Client: How does a nanobody cover a greasy helical patch while also satisfying the acidic loops around it? That is the problem at this site on a bacterial galactosyldiacylglycerol synthase.

The target sequence is: MIKLKDKDTGLALDSITEEHLKFLVDQLEEESDEDQDYYLNQTTVDLFAAVDGADPALIDVLRKALNGREEMEIVWSRT

The starting nanobody is: EVQLVESGGGLVQAGGSLRLSCVASGIIVEKRIIAWYRQPPGNERDWVATILKDTILYADSVKGRFTVSRDNAKNTLYLQMNSLEPEDTATYYCWDLKHRIWGQGTLVTVSS

Backbone model:
Amino acid sequence: MIKLKDKDTGLALDSITEEHLKFLVDQLEEESDEDQDYYLNQTTVDLFAAVDGADPALIDVLRKALNGREEMEIVWSRT
Amino acid sequence: EVQLVESGGGLVQAGGSLRLSCVASGIIVEKRIIAWYRQPPGNERDWVATILKDTILYADSVKGRFTVSRDNAKNTLYLQMNSLEPEDTATYYCWDLKHRIWGQGTLVTVSS
Repeated sequence: MIKLKDKDTGLALDSITEEHLKFLVDQLEEESDEDQDYYLNQTTVDLFAAVDGADPALIDVLRKALNGREEMEIVWSRT
Repeated sequence: EVQLVESGGGLVQAGGSLRLSCVASGIIVEKRIIAWYRQPPGNERDWVATILKDTILYADSVKGRFTVSRDNAKNTLYLQMNSLEPEDTATYYCWDLKHRIWGQGTLVTVSS
């Protein structure tokens, strides 16, 4: 299980699956999943929702994490 | 070092067309989330469009008039702007999400 945190507040966010993490890495990285900090904004989440194979559950987690803000950074870690 | 260089701006009459280019170095455009933004004189930057691979989103204000395309061999992103209106007057920037890197911008002026 993959834990997410809001980088600015340090608050825990909903957990995601390994398949969710793979999706994020595939969209945000060129060659590896070594980055654990991701910048997101409203348009990026909307873009992810439009990608074929996007899991609505992941999109819901990201929209809840933004919580009406224009942008944020998330940090992930494995349990 | 990552750099983005916009070009193709100029003066055009309303109803006209321009194609902007964003030439990238230090990144592979095909694999990145890259956006077009514009800053009208005296205003904040506004989102125009974002592309990742084959997925493209547009702001409502430009849908049907603007088209993003990519030439992977030239590592270049394009913004084709048709049916230009005076409200489209702005400095246009491309922007790389991961590095949060902006280009220098290219000025588009649409006269009535």

Consultant: At the outset, binder Ile33, Leu52, Thr55 and Leu57 gather around the target's helical Leu47. CDR1 meets target Glu30, while CDR3 covers target Tyr39 and pairs with nearby carboxylates. Numbering is sequential along each chain, not by an antibody scheme. All the structures and outcomes here are computed predictions, untested by experiment.

Client: Consider K53R+T55Y, in CDR2. Does it raise, lower or preserve binding?

Consultant: It raises predicted binding. Binder Tyr55 keeps threonine's contact with target Ala50 and Val51, gives up Leu47, and reaches Asp52, hydrogen bonding to its backbone and side chain. Binder Arg53 trades a hydrogen bond to the target's Asp26 backbone for one to Gln27. Either replacement could be responsible, and both enter the baseline, the best design so far.

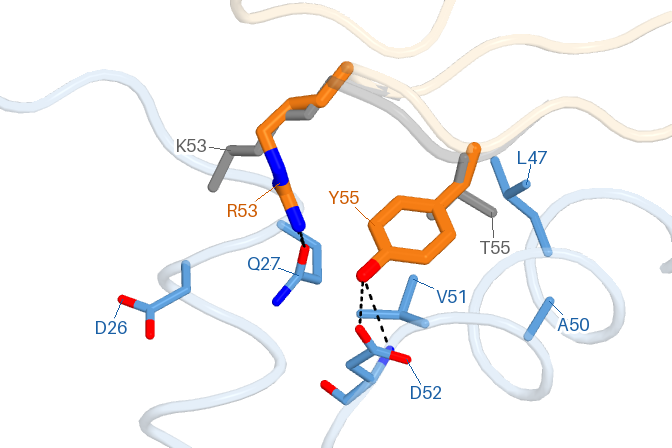
T55Y and K53R beside target Asp26, Gln27, Leu47 and Ala50 to Asp52, with old side chains gray, new ones orange and target residues blue. Dashes in these pictures mark polar contacts in a single prediction; some don't hold up in repeat predictions, and the text doesn't count them.

Client: Does the R32N+Y55T mutant hold the target more tightly?

Consultant: Seemingly not; its modelled grip loosens. In CDR1, Asn32 replaces a salt bridge to target Glu30 with a hydrogen bond, while binder Thr55 loses target Asp52. This pair alone cannot apportion the cost.

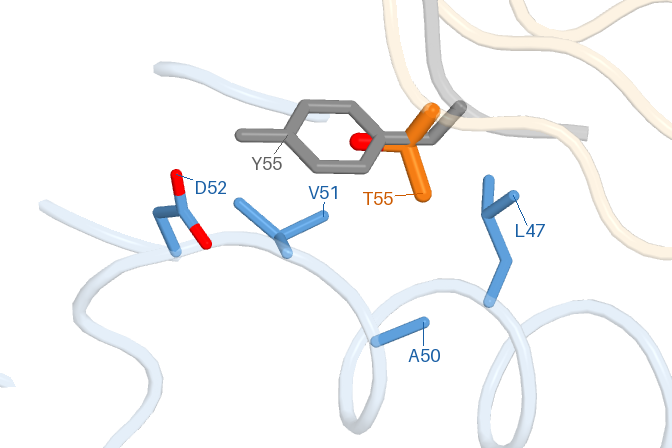
Y55T beside target Leu47, Ala50, Val51 and Asp52.

Client: Is Y55T+K98R harmful or helpful to the complex?

Consultant: Harmful, by prediction. The bonds to target Asp52 go again. In CDR3, Lys98 pairs with target Asp33 and Asp35; arginine keeps Asp35 but exchanges Asp33 for a hydrogen bond to the Leu28 backbone.

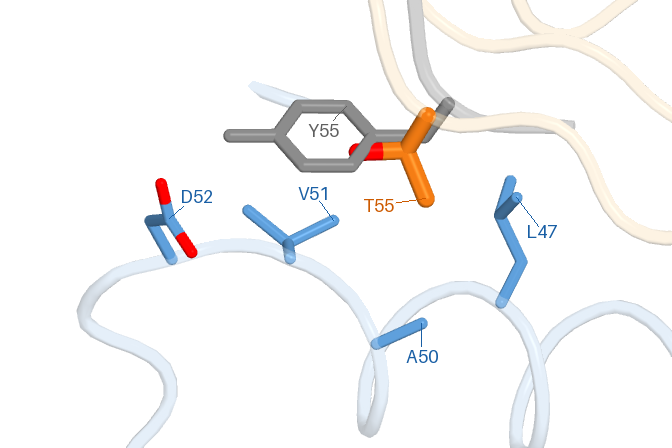
Y55T with target Leu47 and Ala50 to Asp52.

Client: How would you rate Y55W as a modification?

Consultant: Most likely harmful to computed binding. Tryptophan still lies against target Val51 and Asp52, but loses Ala50 and the hydrogen bonds. An aromatic ring apparently isn't enough without tyrosine's shape and hydroxyl.

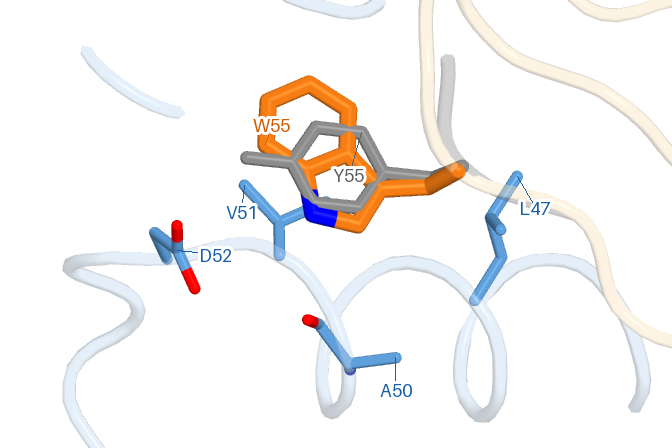
Y55W beside target Leu47, Ala50, Val51 and Asp52.

Client: Will the target be bound less tightly after R32D+K98S?

Consultant: Yes, far less tightly in the prediction. The salt bridges to target Glu30, Asp33 and Asp35 vanish, and the new side chains only graze the surface. Removing positive charges and adding a negative one probably suits these acidic loops poorly.

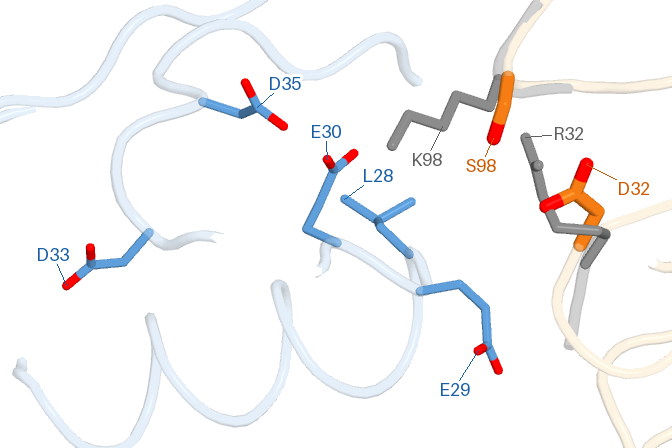
K98S and R32D near target Leu28, Glu29, Glu30, Asp33 and Asp35.

Client: Which way does affinity move with I33H+L52N?

Consultant: Sharply downward, as modelled. In the baseline, Ile33 of CDR1 rests on target Phe48, and Leu52 of CDR2 on target Gln27 and Leu47. The mutant cannot be placed reliably, so I can only infer that polar side chains cover this greasy patch badly.

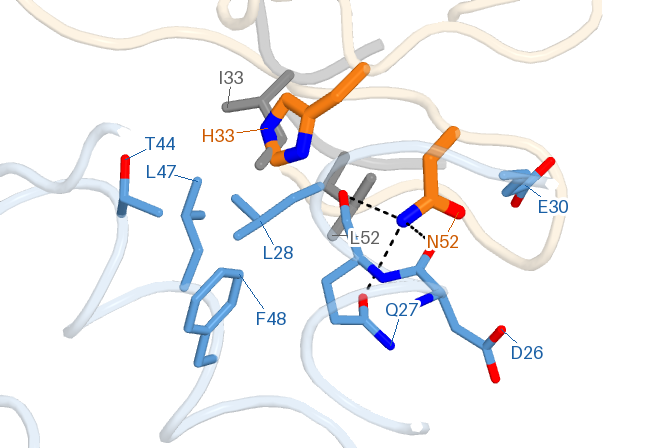
I33H and L52N near target Gln27, Leu47 and Phe48.

Client: Consider D54E+L97H. Is binding raised, lowered or preserved?

Consultant: Raised, the prediction says. In CDR3, Leu97 simply leans on target Tyr39. Histidine keeps that contact, adds Thr44, and hydrogen bonds to Thr44 and the Tyr39 backbone. Binder position 54, in CDR2, makes no lasting contact with either side chain. Histidine is thus the likelier cause, though it is not isolated here. Both replacements join the baseline.

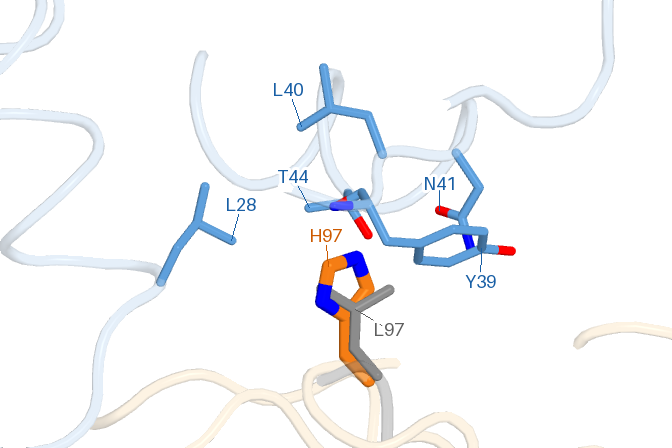
L97H beside target Tyr39, Leu40, Asn41 and Thr44.

Client: Does the Y55A mutant hold on more tightly?

Consultant: Seemingly not; its predicted grip loosens greatly. Alanine only brushes target Leu47 and Val51, supplying neither the ring's packing nor the bonds to Asp52.

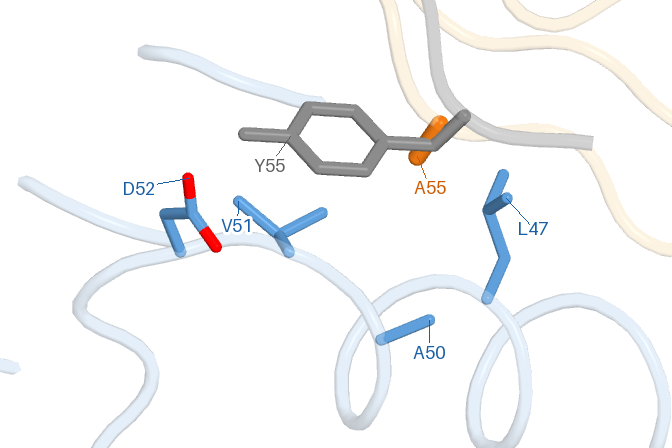
Y55A beside target Leu47, Ala50, Val51 and Asp52.

Client: Is L57Y harmful or helpful?

Consultant: Harmful to the modelled complex. Leu57, in CDR2, sits against target Asp46 and Leu47, whereas tyrosine keeps only Asp46. Although binder Thr50 picks up target Leu47, leucine seems the better fit against this helix.

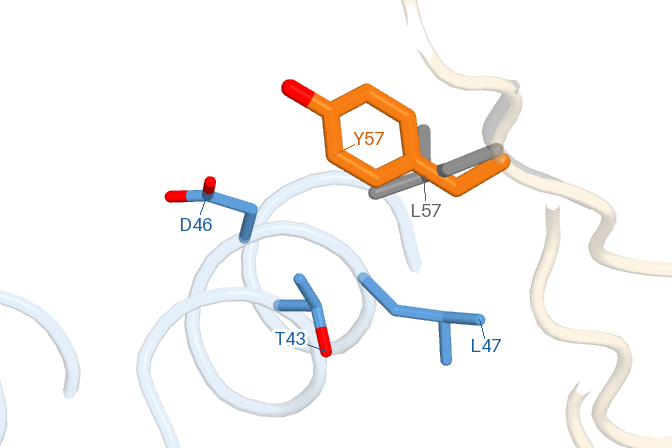
L57Y beside target Thr43, Asp46 and Leu47.

Client: Rate T50M+R100Y for me.

Consultant: Harmful to predicted binding, most likely. Met50, in CDR2, settles against target Thr43 and Leu47, which threonine hardly reaches. Tyr100, in CDR3, stays on target Tyr39 but turns arginine's salt bridge with Glu73 into a hydrogen bond. The lost charge pairing may outweigh the added packing.

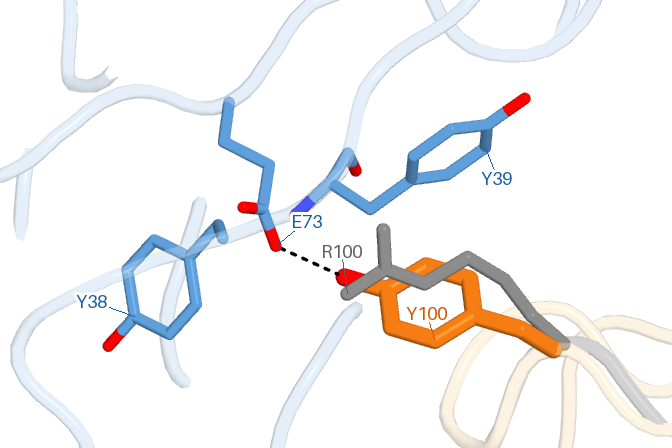
R100Y beside target Tyr38, Tyr39 and Glu73.

Client: Will the target be held less tightly after R32P+L52M?

Consultant: Yes, less tightly, as computed. Binder Arg32 now touches target Glu30 and hydrogen bonds to the Leu28 backbone; proline does neither. Binder Met52 gains target Phe48 as binder Ile33 loses it, and binder Tyr55 loses part of its hold on target Asp52. New contacts elsewhere apparently fail to compensate.

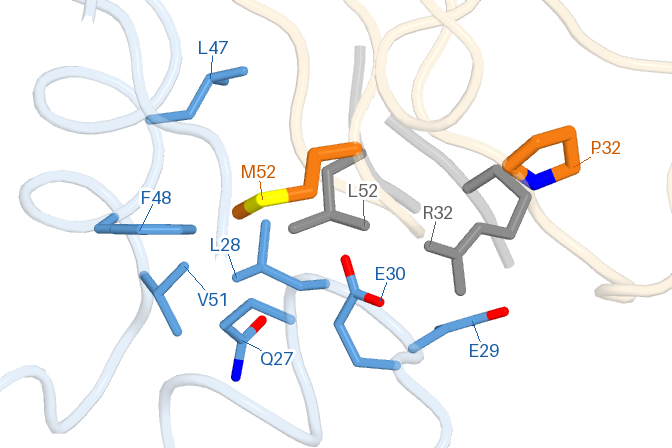
L52M and R32P near target Gln27, Leu28, Glu30, Leu47 and Phe48.

Client: In which direction does affinity go with R53L+H97Y?

Consultant: Steeply downward, by prediction. Binder Leu53 cannot make arginine's hydrogen bond to target Gln27. Binder Tyr97 keeps the bond to the target's Tyr39 backbone and adds contact with Leu28, but loses the bond to Thr44. Binder Lys98 also parts from target Asp35, though binder Arg32 gains a salt bridge to target Glu29. Neither replacement can be blamed alone.

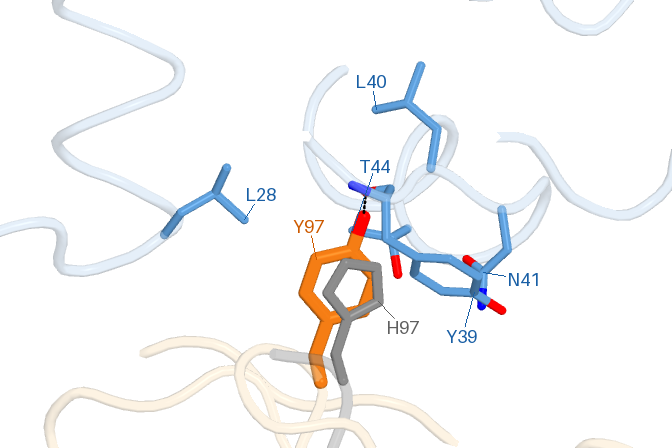
H97Y beside target Leu28, Tyr39 and Thr44.

Client: Consider Y55T alone. Does it raise, lower or preserve binding?

Consultant: It lowers computed binding. Threonine regains target Leu47 but loses Asp52, and binder Arg53 shifts from target Gln27 to the Asp26 backbone. This isolates tyrosine's advantage, and suggests that its removal contributes to the earlier losses involving Y55T.

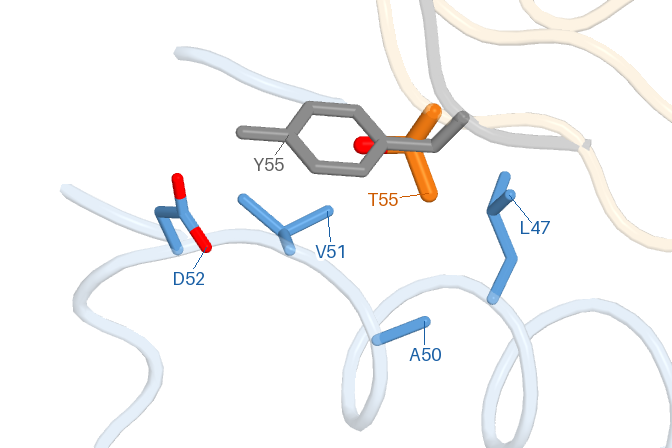
Y55T near target Leu47, Ala50, Val51 and Asp52.

Client: Does the R32N mutant grip the target more tightly?

Consultant: Seemingly yes, in the prediction. Binder Asn32 gives up arginine's bond to the target's Leu28 backbone and hydrogen bonds to Glu30. Binder Ile28 also comes against that glutamate, bonding through its own backbone. The shorter side chain may let CDR1 settle closer, a benefit perhaps masked earlier by Y55T. R32N joins the baseline.

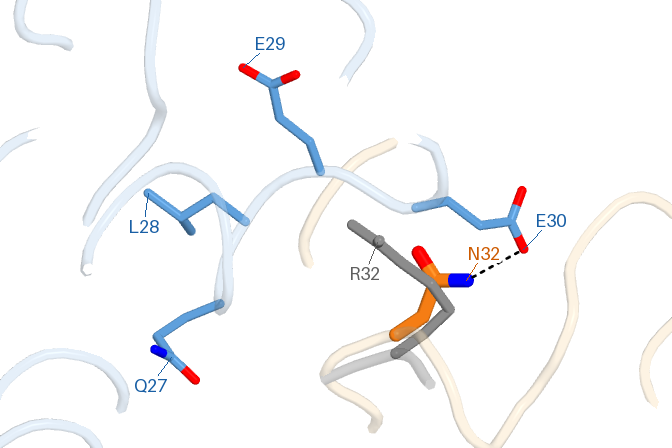
R32N beside target Gln27, Leu28, Glu29 and Glu30.

Client: Is H97L+K98R helpful or harmful to the complex?

Consultant: Harmful, as modelled. Binder Leu97 still touches target Tyr39, but the hydrogen bonds to its backbone and to Thr44 disappear. Binder Arg98 keeps target Asp35 and again misses Asp33, so equal charge need not mean equal contacts.

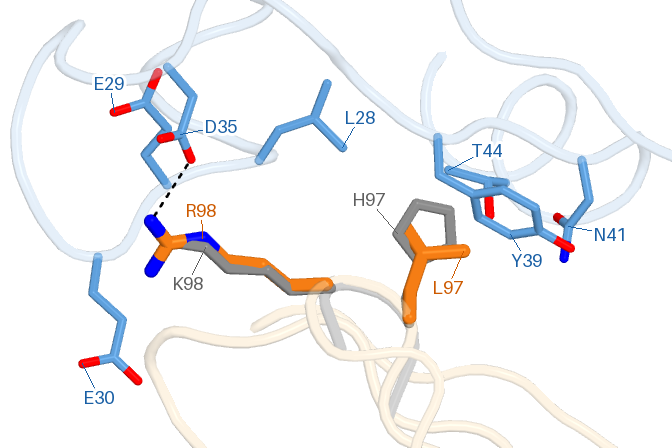
H97L and K98R near target Asp35, Tyr39 and Thr44.

Client: How does I28K rate?

Consultant: Most likely neutral for predicted binding. Binder Lys28 loses isoleucine's packing against target Glu30 but retains the backbone hydrogen bond, which may explain the tolerance. The baseline keeps isoleucine.

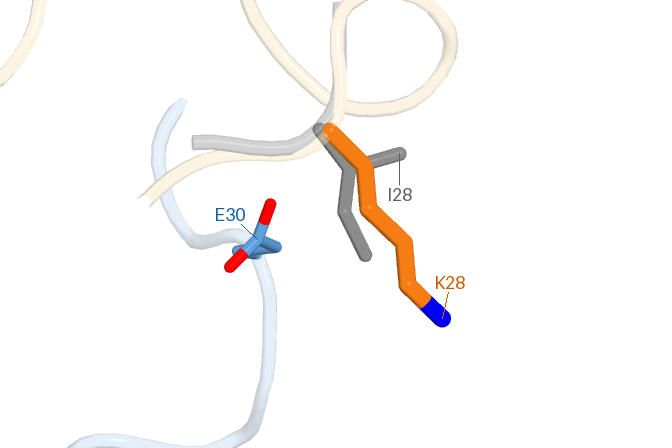
I28K beside target Glu30.

Client: Will the target be bound less tightly after K31Y+R100V?

Consultant: Yes, much less tightly, by prediction. In CDR1, Tyr31 loses lysine's contact with target Glu30 and merely skims its neighbours, while binder Ile28 and Asn32 release that glutamate too. Binder Val100 still meets target Tyr39 but cannot pair with Glu73. Weakening separate anchors together may explain the size of the drop.

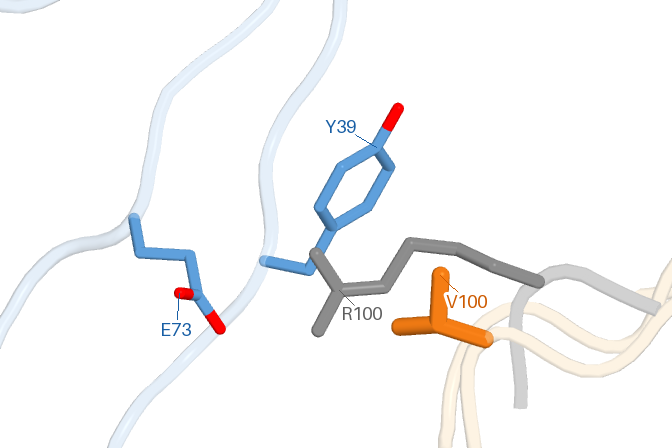
R100V beside target Tyr39 and Glu73.

Client: Where does affinity move with Y55G+H97Q?

Consultant: Far downward, as computed. The replacements remove the rings that hydrogen bond to target Asp52, Tyr39 and Thr44. No dependable arrangement of the complex emerges, so the contacts cannot tell us whether glutamine could stand in for histidine.

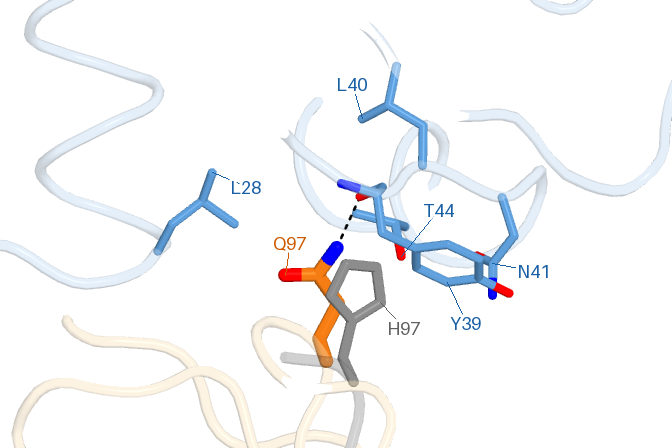
H97Q near target Tyr39, Asn41 and Thr44.

Client: Consider K31R+N32H. Does it raise, lower or preserve binding?

Consultant: It lowers expected binding. Binder His32 still hydrogen bonds to target Glu30, but binder Arg31 leaves that residue and only grazes target Glu31. Binder Ile28 also loses target Glu30, suggesting that the seating of the whole loop matters.

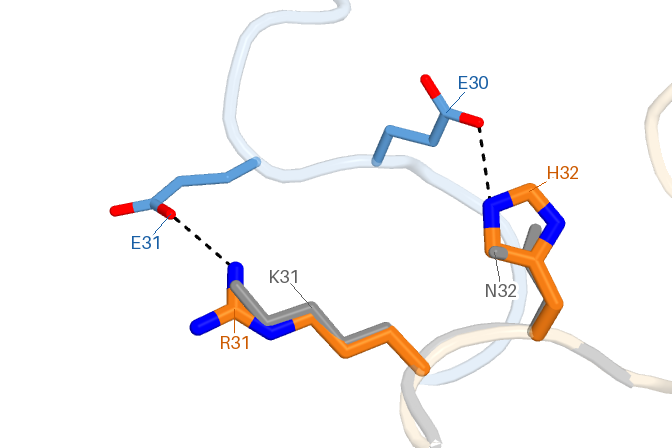
N32H and K31R beside target Glu30 and Glu31.

Client: Which design comes out best overall?

Consultant: The one carrying R32N+K53R+D54E+T55Y+L97H. It is predicted to bind far better than the starting nanobody, with moderate confidence in the modelled interface.

Its sequence is: EVQLVESGGGLVQAGGSLRLSCVASGIIVEKNIIAWYRQPPGNERDWVATILREYILYADSVKGRFTVSRDNAKNTLYLQMNSLEPEDTATYYCWDHKHRIWGQGTLVTVSS

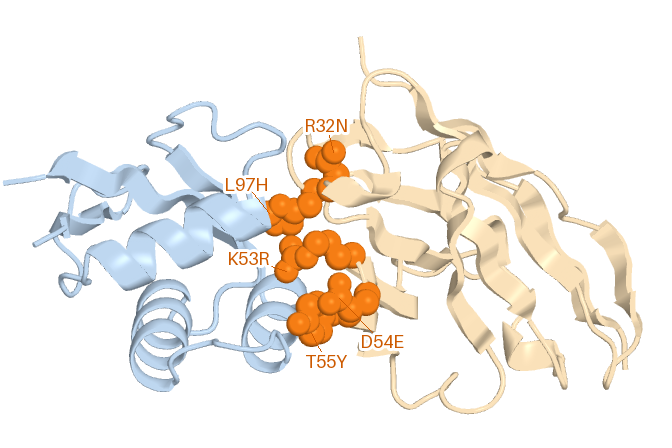
The whole final complex, with the target pale blue, the binder pale orange and the side chains that differ from the start as orange spheres.

Client: So what does this target want from a binder?

Consultant: The predictions favor a hydrophobic centre bordered by well-placed polar groups. Binder Ile33, Leu52 and Leu57 cover the helix at target Leu47 and Phe48. Beside them, rings that both pack and hydrogen bond do well: most clearly binder Tyr55, reaching target Asp52, and probably binder His97, against target Tyr39 and Thr44.

Positive charge appears useful where it finds a partner, as binder Lys98 does with target Asp33 and Asp35, and binder Arg100 with target Glu73, though that evidence comes from paired replacements. At target Glu30, fit seems to matter more than charge: neutral Asn32 is favored in the binder, alongside Lys31 and a backbone bond from position 28, which accepts isoleucine or lysine.

On the binder, the predictions argue against small residues or tryptophan at 55, tyrosine at 57, making 33 and 52 polar together, and combinations that strip CDR3's positive charges or pull CDR1 away from target Glu30.